Engineer: A phenylalanine on a target loop lies against both helices of this 69-residue minibinder. The target is HpaR, the bacterial homoprotocatechuate degradation operon regulator.

Its sequence is: MKTDLGFYIKKLENLLQRQAYKAYHGKNDNDYSLMNMWITDFLTDHESKDIFPKDIEEEFFITRATTSKMLALMEKKELIARESVPEDGRLKKIVLLPKGRELQKKCIQMRDKIEEKLTVNLTEEEKKQFLIISKKIIDGMS

The starting binder is: GNAEKREELRRFFRREKREFEERMEELSRRFLAATDEEDVESLFMQLYYAGQDFKDKEDMYRRKMRELA

How do they fit together?

Analyst: Every structure and outcome here is a computed prediction, with no laboratory measurement behind it. That residue is target Phe61. The binder's first helix also meets target Ala65, Thr66 and Lys69, while its second covers target Leu34, Met35, Trp38 and Met70. Each variant is compared with the parent sequence, meaning the best design up to that point.

Engineer: Does the Leu47 to Tyr variant retain, exceed or fall short of the starting binder's predicted binding?

Analyst: It is predicted to fall short. Leu47, in the binder's second helix, only grazes target Thr66, yet with tyrosine the binder cannot be placed reliably. The larger, rigid ring may not fit there. Leucine stays.

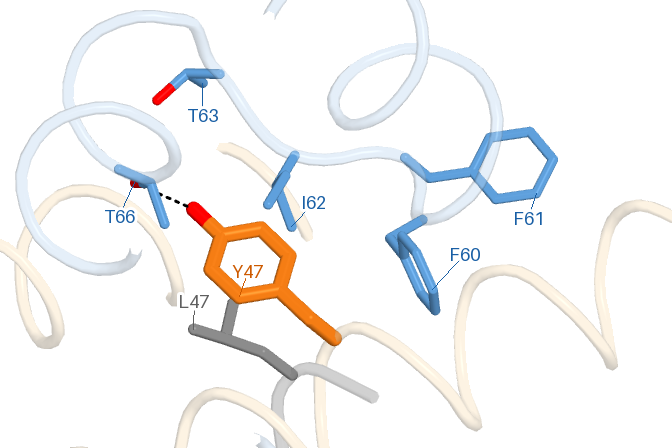
Binder Leu47 to Tyr, with the old side chain gray, the new one orange, and target residues including Phe61, Ile62 and Thr66 blue. Each close-up shows one of several predicted models, with close polar atoms joined by dashes; the discussion ignores those that don't recur across predictions.

Engineer: Imagine a binder differing only by Met60 to Ser. How would its modelled affinity compare?

Analyst: Its modelled affinity is higher. Both side chains, late in the second helix, rest against target Ser142, but binder Asp56 now meets target Ile138 and binder Lys57 reaches target Ser142. A polar residue may suit this edge better than a hydrophobic one. This variant becomes the parent sequence.

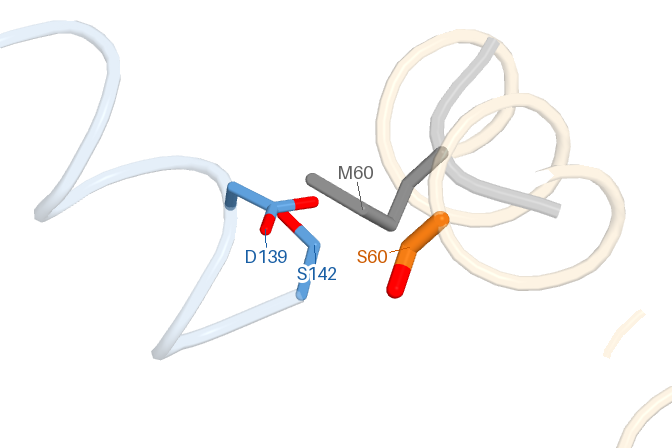
Binder Met60 to Ser, with target Asp139 and Ser142.

Engineer: Do Leu47 to Pro and Tyr49 to Phe together render the binder less effective in the predictions?

Analyst: Yes, it is predicted to be far less effective. In the parent sequence, Leu47 lies against target Ile62 and Tyr49 brushes target Trp38; the variant has no dependable binding arrangement. Proline probably disrupts the second helix, though the paired substitutions prevent blaming it alone. Neither is kept.

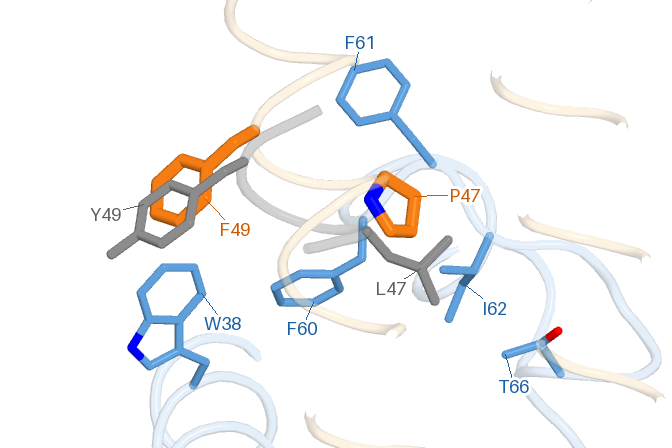
Binder Leu47 to Pro and Tyr49 to Phe, with target Trp38, Phe61 and Ile62.

Engineer: Does Ala33 to Glu retain, exceed or fall short of the parent sequence's computed binding?

Analyst: It retains the computed binding. At the end of the binder's first helix, either residue makes only glancing contact with target Lys69, so the added charge finds no salt bridge. Alanine stays.

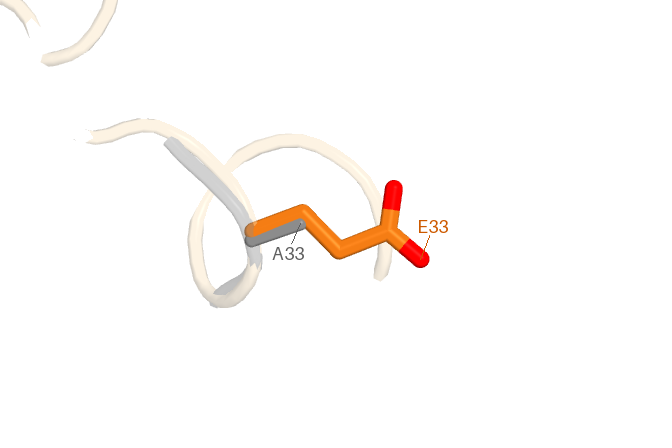
Binder Ala33 to Glu, with no target residue close enough to be drawn.

Engineer: Suppose the only substitution is Val40 to Glu. What affinity is expected?

Analyst: Expected affinity is roughly unchanged. Valine, in the second helix, touches target Met35. Glutamate instead lies against target Lys69 and Leu73, forming a salt bridge with the lysine. Binder Ser28 gains a hydrogen bond to target Thr66, while binder Glu41 loses its bond to the backbone of target Met35. The gains and losses may cancel, and valine stays.

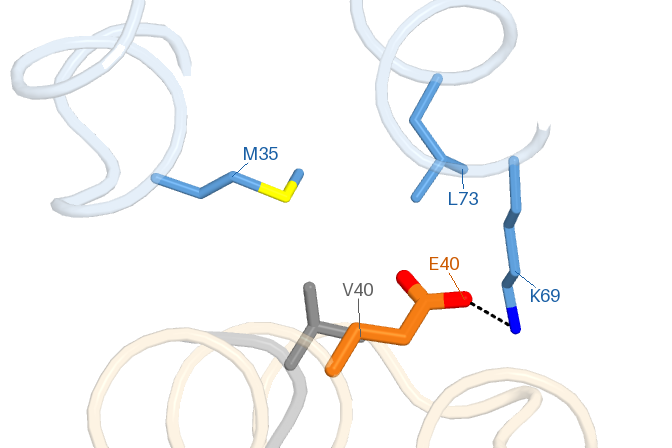
Binder Val40 to Glu, with target Met35, Lys69 and Leu73.

Engineer: Does Glu37 to Asp make the modelled binder less effective?

Analyst: No, it is modelled as about equally effective. Glutamate, early in the second helix, contacts target Asn30 and forms a salt bridge with target Lys77. The shorter aspartate keeps the charge but only skims that asparagine, suggesting that the bridge itself is dispensable. The parent sequence keeps glutamate.

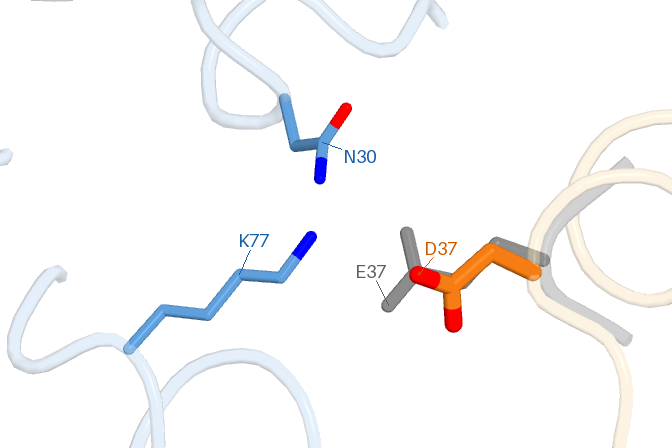
Binder Glu37 to Asp, with target Asn30 and Lys77.

Engineer: Does the Phe54 to Met variant match, exceed or trail the parent sequence in predicted binding?

Analyst: It roughly matches it in the predictions. This second-helix phenylalanine has only marginal contact with target Phe61 in the parent sequence, and methionine makes no consistent target contact. There seems to be little to lose, but the substitution is not carried forward.

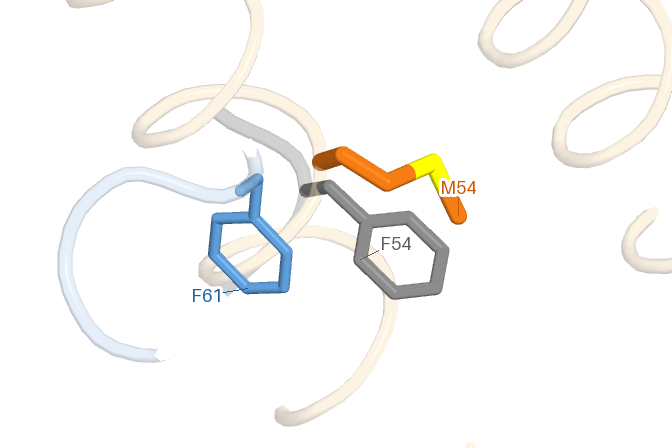
Binder Phe54 to Met, with target Phe61.

Engineer: Picture the parent sequence with just Glu41 to Met. How does computed affinity compare?

Analyst: Computed affinity is lower. From the second helix, glutamate nestles against target Ser33 and Leu34 and hydrogen bonds to the backbone of target Leu34 and Met35. Methionine touches target Asp31 instead. It has no side-chain oxygens to accept those bonds, which probably explains the loss. Glutamate stays.

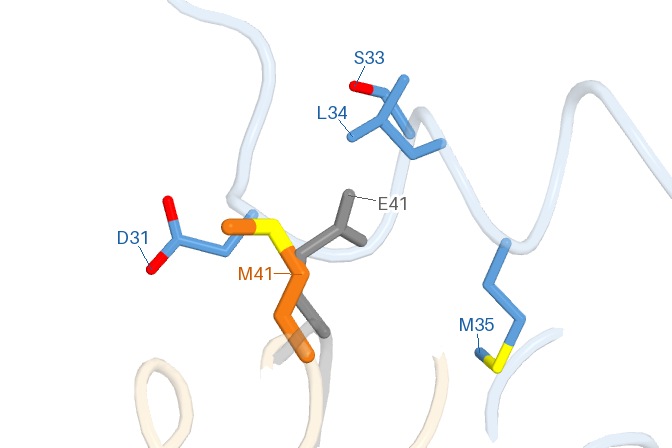
Binder Glu41 to Met, with target Asp31, Ser33, Leu34 and Met35.

Engineer: Is Phe44 to Asp expected to render the binder less effective?

Analyst: Yes, far less effective by prediction. The ring extends from the second helix into a hydrophobic patch formed by target Met35, Trp38 and Met70. With aspartate, no trustworthy complex emerges. The likely cost is both the lost aromatic surface and a charge placed among nonpolar side chains. Phenylalanine stays.

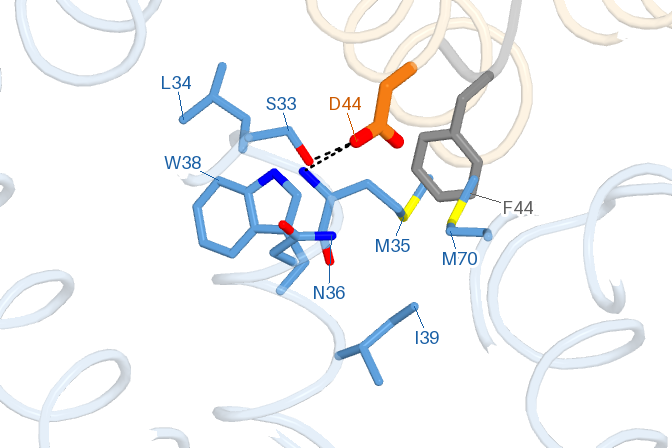
Binder Phe44 to Asp, with target residues including Met35, Trp38 and Met70.

Engineer: Does Ser60 to Lys retain, exceed or fall short of the parent sequence's modelled binding?

Analyst: Modelled binding is retained. Serine touches target Ser142, whereas lysine reaches target Asp139 and hydrogen bonds to its backbone. Since a long side chain does about as well, serine's advantage over methionine seems more a matter of polarity than size. Serine stays.

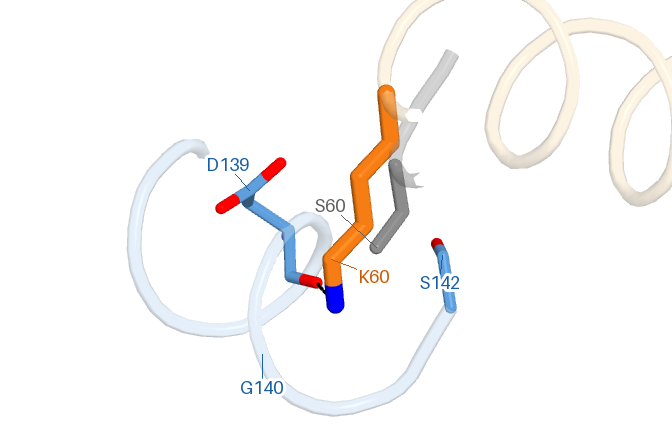
Binder Ser60 to Lys, with target Asp139, Gly140 and Ser142.

Engineer: Imagine changing only Gly51 to Ala. Where does predicted affinity land?

Analyst: Predicted affinity is comparable. Glycine, midway along the second helix, hardly reaches target Phe61, while alanine settles against target Phe60 and Phe61. A methyl group apparently fits, but the extra contact brings no clear benefit, so glycine remains.

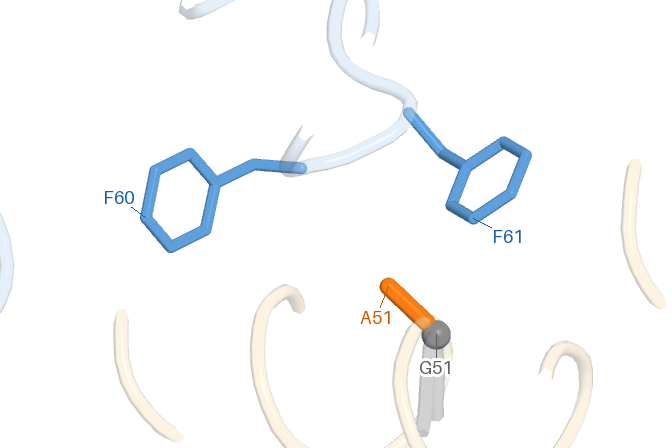
Binder Gly51 to Ala, with target Phe60 and Phe61.

Engineer: Does Leu32 to Tyr leave the binder less effective, as computed?

Analyst: Yes, computed binding is much weaker. Leucine, in the first helix, fits against target Ala65 and Lys69, and its backbone hydrogen bonds to that lysine. The tyrosine variant has no reliable placement. Perhaps the helices approach too closely here to admit a bulky ring. Leucine is kept.

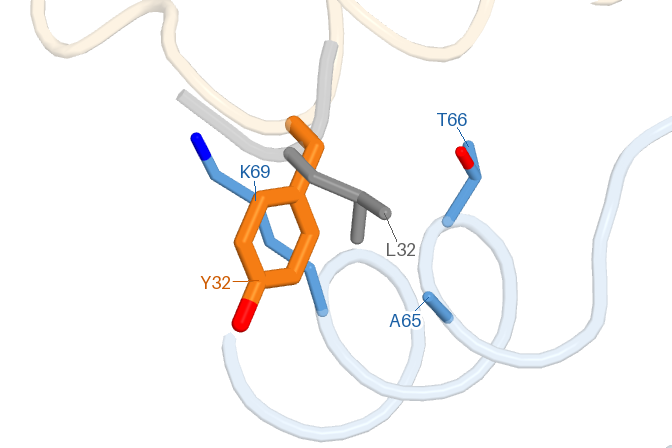
Binder Leu32 to Tyr, with target Ala65, Thr66 and Lys69.

Engineer: With Ser60 to Thr, does predicted binding hold, rise or fall?

Analyst: It is predicted to hold. Threonine preserves serine's contact with target Ser142 and adds a hydrogen bond to target Asp139, while binder Glu41 loses its bond to the backbone of target Met35. This fits a position that accepts various polar residues. The parent sequence is unchanged.

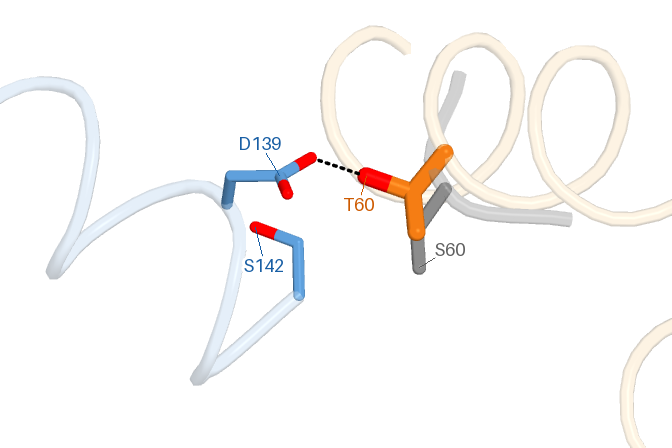
Binder Ser60 to Thr, with target Asp139 and Ser142.

Engineer: Consider a variant differing only by Met45 to Gln. How does its expected affinity compare?

Analyst: Expected affinity is higher. Methionine, in the second helix, contacts target Leu34; glutamine keeps that contact and also lies against target Trp38. Its similar length and polar tip may suit the rim of the hydrophobic patch, although no new hydrogen bond appears. Gln45 joins Ser60 in the parent sequence.

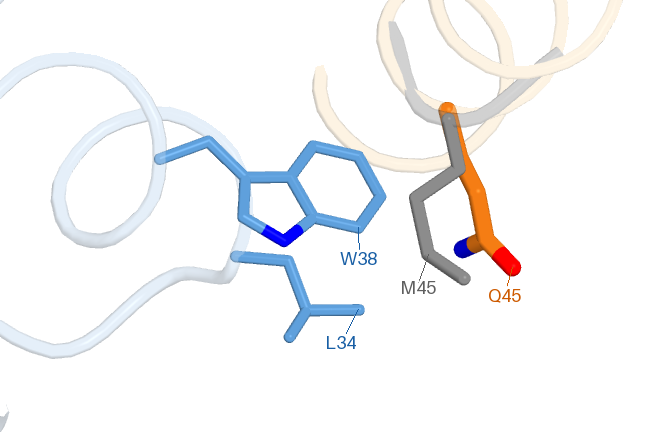
Binder Met45 to Gln, with target Leu34 and Trp38.

Engineer: Do Met24 to Lys and Glu58 to Arg together make predicted binding less effective?

Analyst: No, it is predicted to be far more effective. Met24, in the binder's first helix, rests on target Phe61, while lysine only brushes target Phe61, Ile62 and Thr63. In the second helix, Glu58 has no lasting target contact, but arginine lies against target Phe61. Binder Phe44 also gains contact with target Ile62.

Arginine's flat, positive end often pairs well with aromatic rings, which may help here, but neither substitution can be credited separately. Both enter the parent sequence.

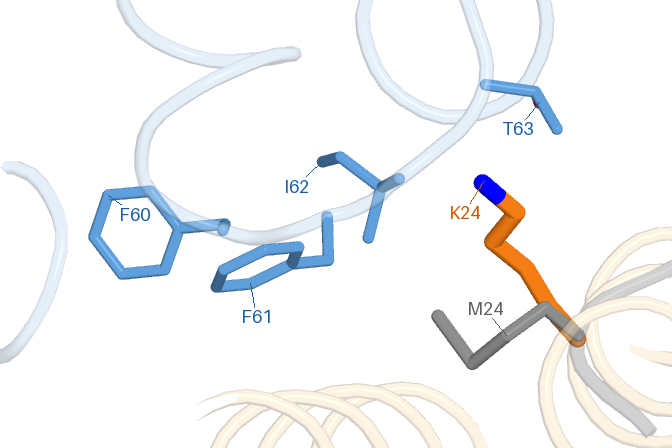
Binder Met24 to Lys, with target Phe60, Phe61, Ile62 and Thr63.

Engineer: Does Glu37 to Arg retain, exceed or fall short of this parent sequence's computed binding?

Analyst: Computed binding falls far short. Glutamate pairs with target Lys77, and with arginine the binder finds no convincing position. Aspartate gives up that bridge without apparent harm, so repulsion from the lysine, or arginine's bulk, is a likelier cause than the missing bridge. Glutamate stays.

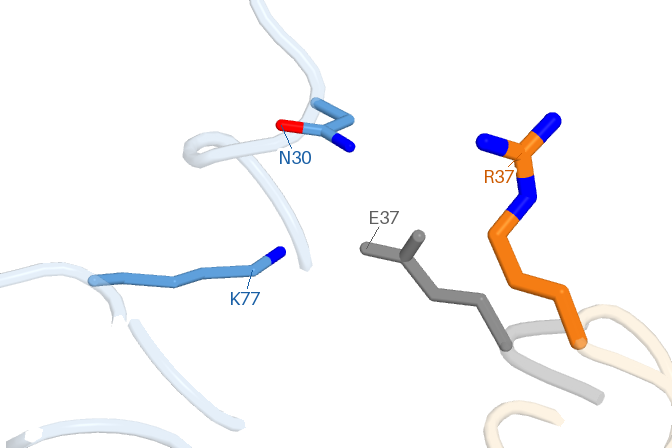
Binder Glu37 to Arg, laid onto the parent sequence's pose, with target Asn30 and Lys77.

Engineer: Imagine Gly51 to Asn combined with Asp56 to Leu. How would modelled affinity compare?

Analyst: Modelled affinity is much lower. Both sit in the second helix. Where glycine grazes target Phe61, asparagine presses against it and hydrogen bonds to the backbone of target Phe60 and Phe61. Leucine touches target Ile138, as aspartate does. Binder Lys24 gains a hydrogen bond to the backbone of target Phe61.

However, binder Ser28 loses its bond to target Thr66, and binder Phe44 and Arg58 part from target Ile62 and Phe61, respectively. The new bonds may come at the expense of the wider fit, though the responsible substitution is unclear. Neither is kept.

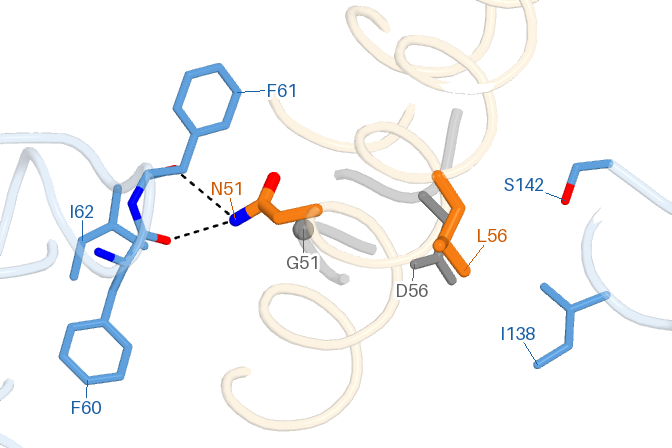
Binder Gly51 to Asn and Asp56 to Leu, with target Phe60, Phe61, Ile62 and Ile138.

Engineer: Which design ranks best overall?

Analyst: The one carrying Met24 to Lys, Met45 to Gln, Glu58 to Arg and Met60 to Ser. Its predicted binding is far better than the starting binder's, and its interface is modelled with confidence.

Its sequence is: GNAEKREELRRFFRREKREFEERKEELSRRFLAATDEEDVESLFQQLYYAGQDFKDKRDSYRRKMRELA

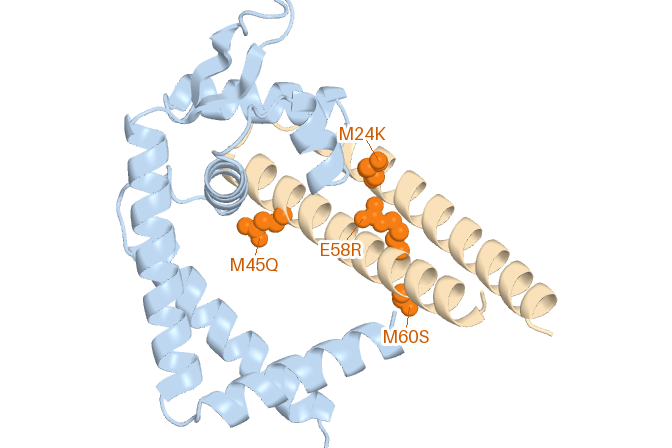
The whole final complex, with the target pale blue, the binder pale orange, and side chains that differ from the start as orange spheres.

Engineer: What does this target want from a binder?

Analyst: The predictions favor a hydrophobic center, with binder Phe44 against target Met35, Trp38, Ile62 and Met70, flanked by binder Phe31 and Tyr48. Leucine is preferred to tyrosine at binder positions 32 and 47. Around target Phe61, the best design keeps Phe20, Phe54 and Lys55 and adds Lys24 and Arg58 as a pair, with glycine or alanine suitable at binder position 51.

Toward the edges, they favor polar binder residues: glutamate at 41 to bond with the target backbone, an acidic residue at 37 near target Lys77, glutamine at 45, and serine, threonine or lysine at 60. They argue against aspartate at 44, arginine at 37 and methionine at 41, 45 or 60, and against the binder combinations of Pro47 with Phe49 and Asn51 with Leu56.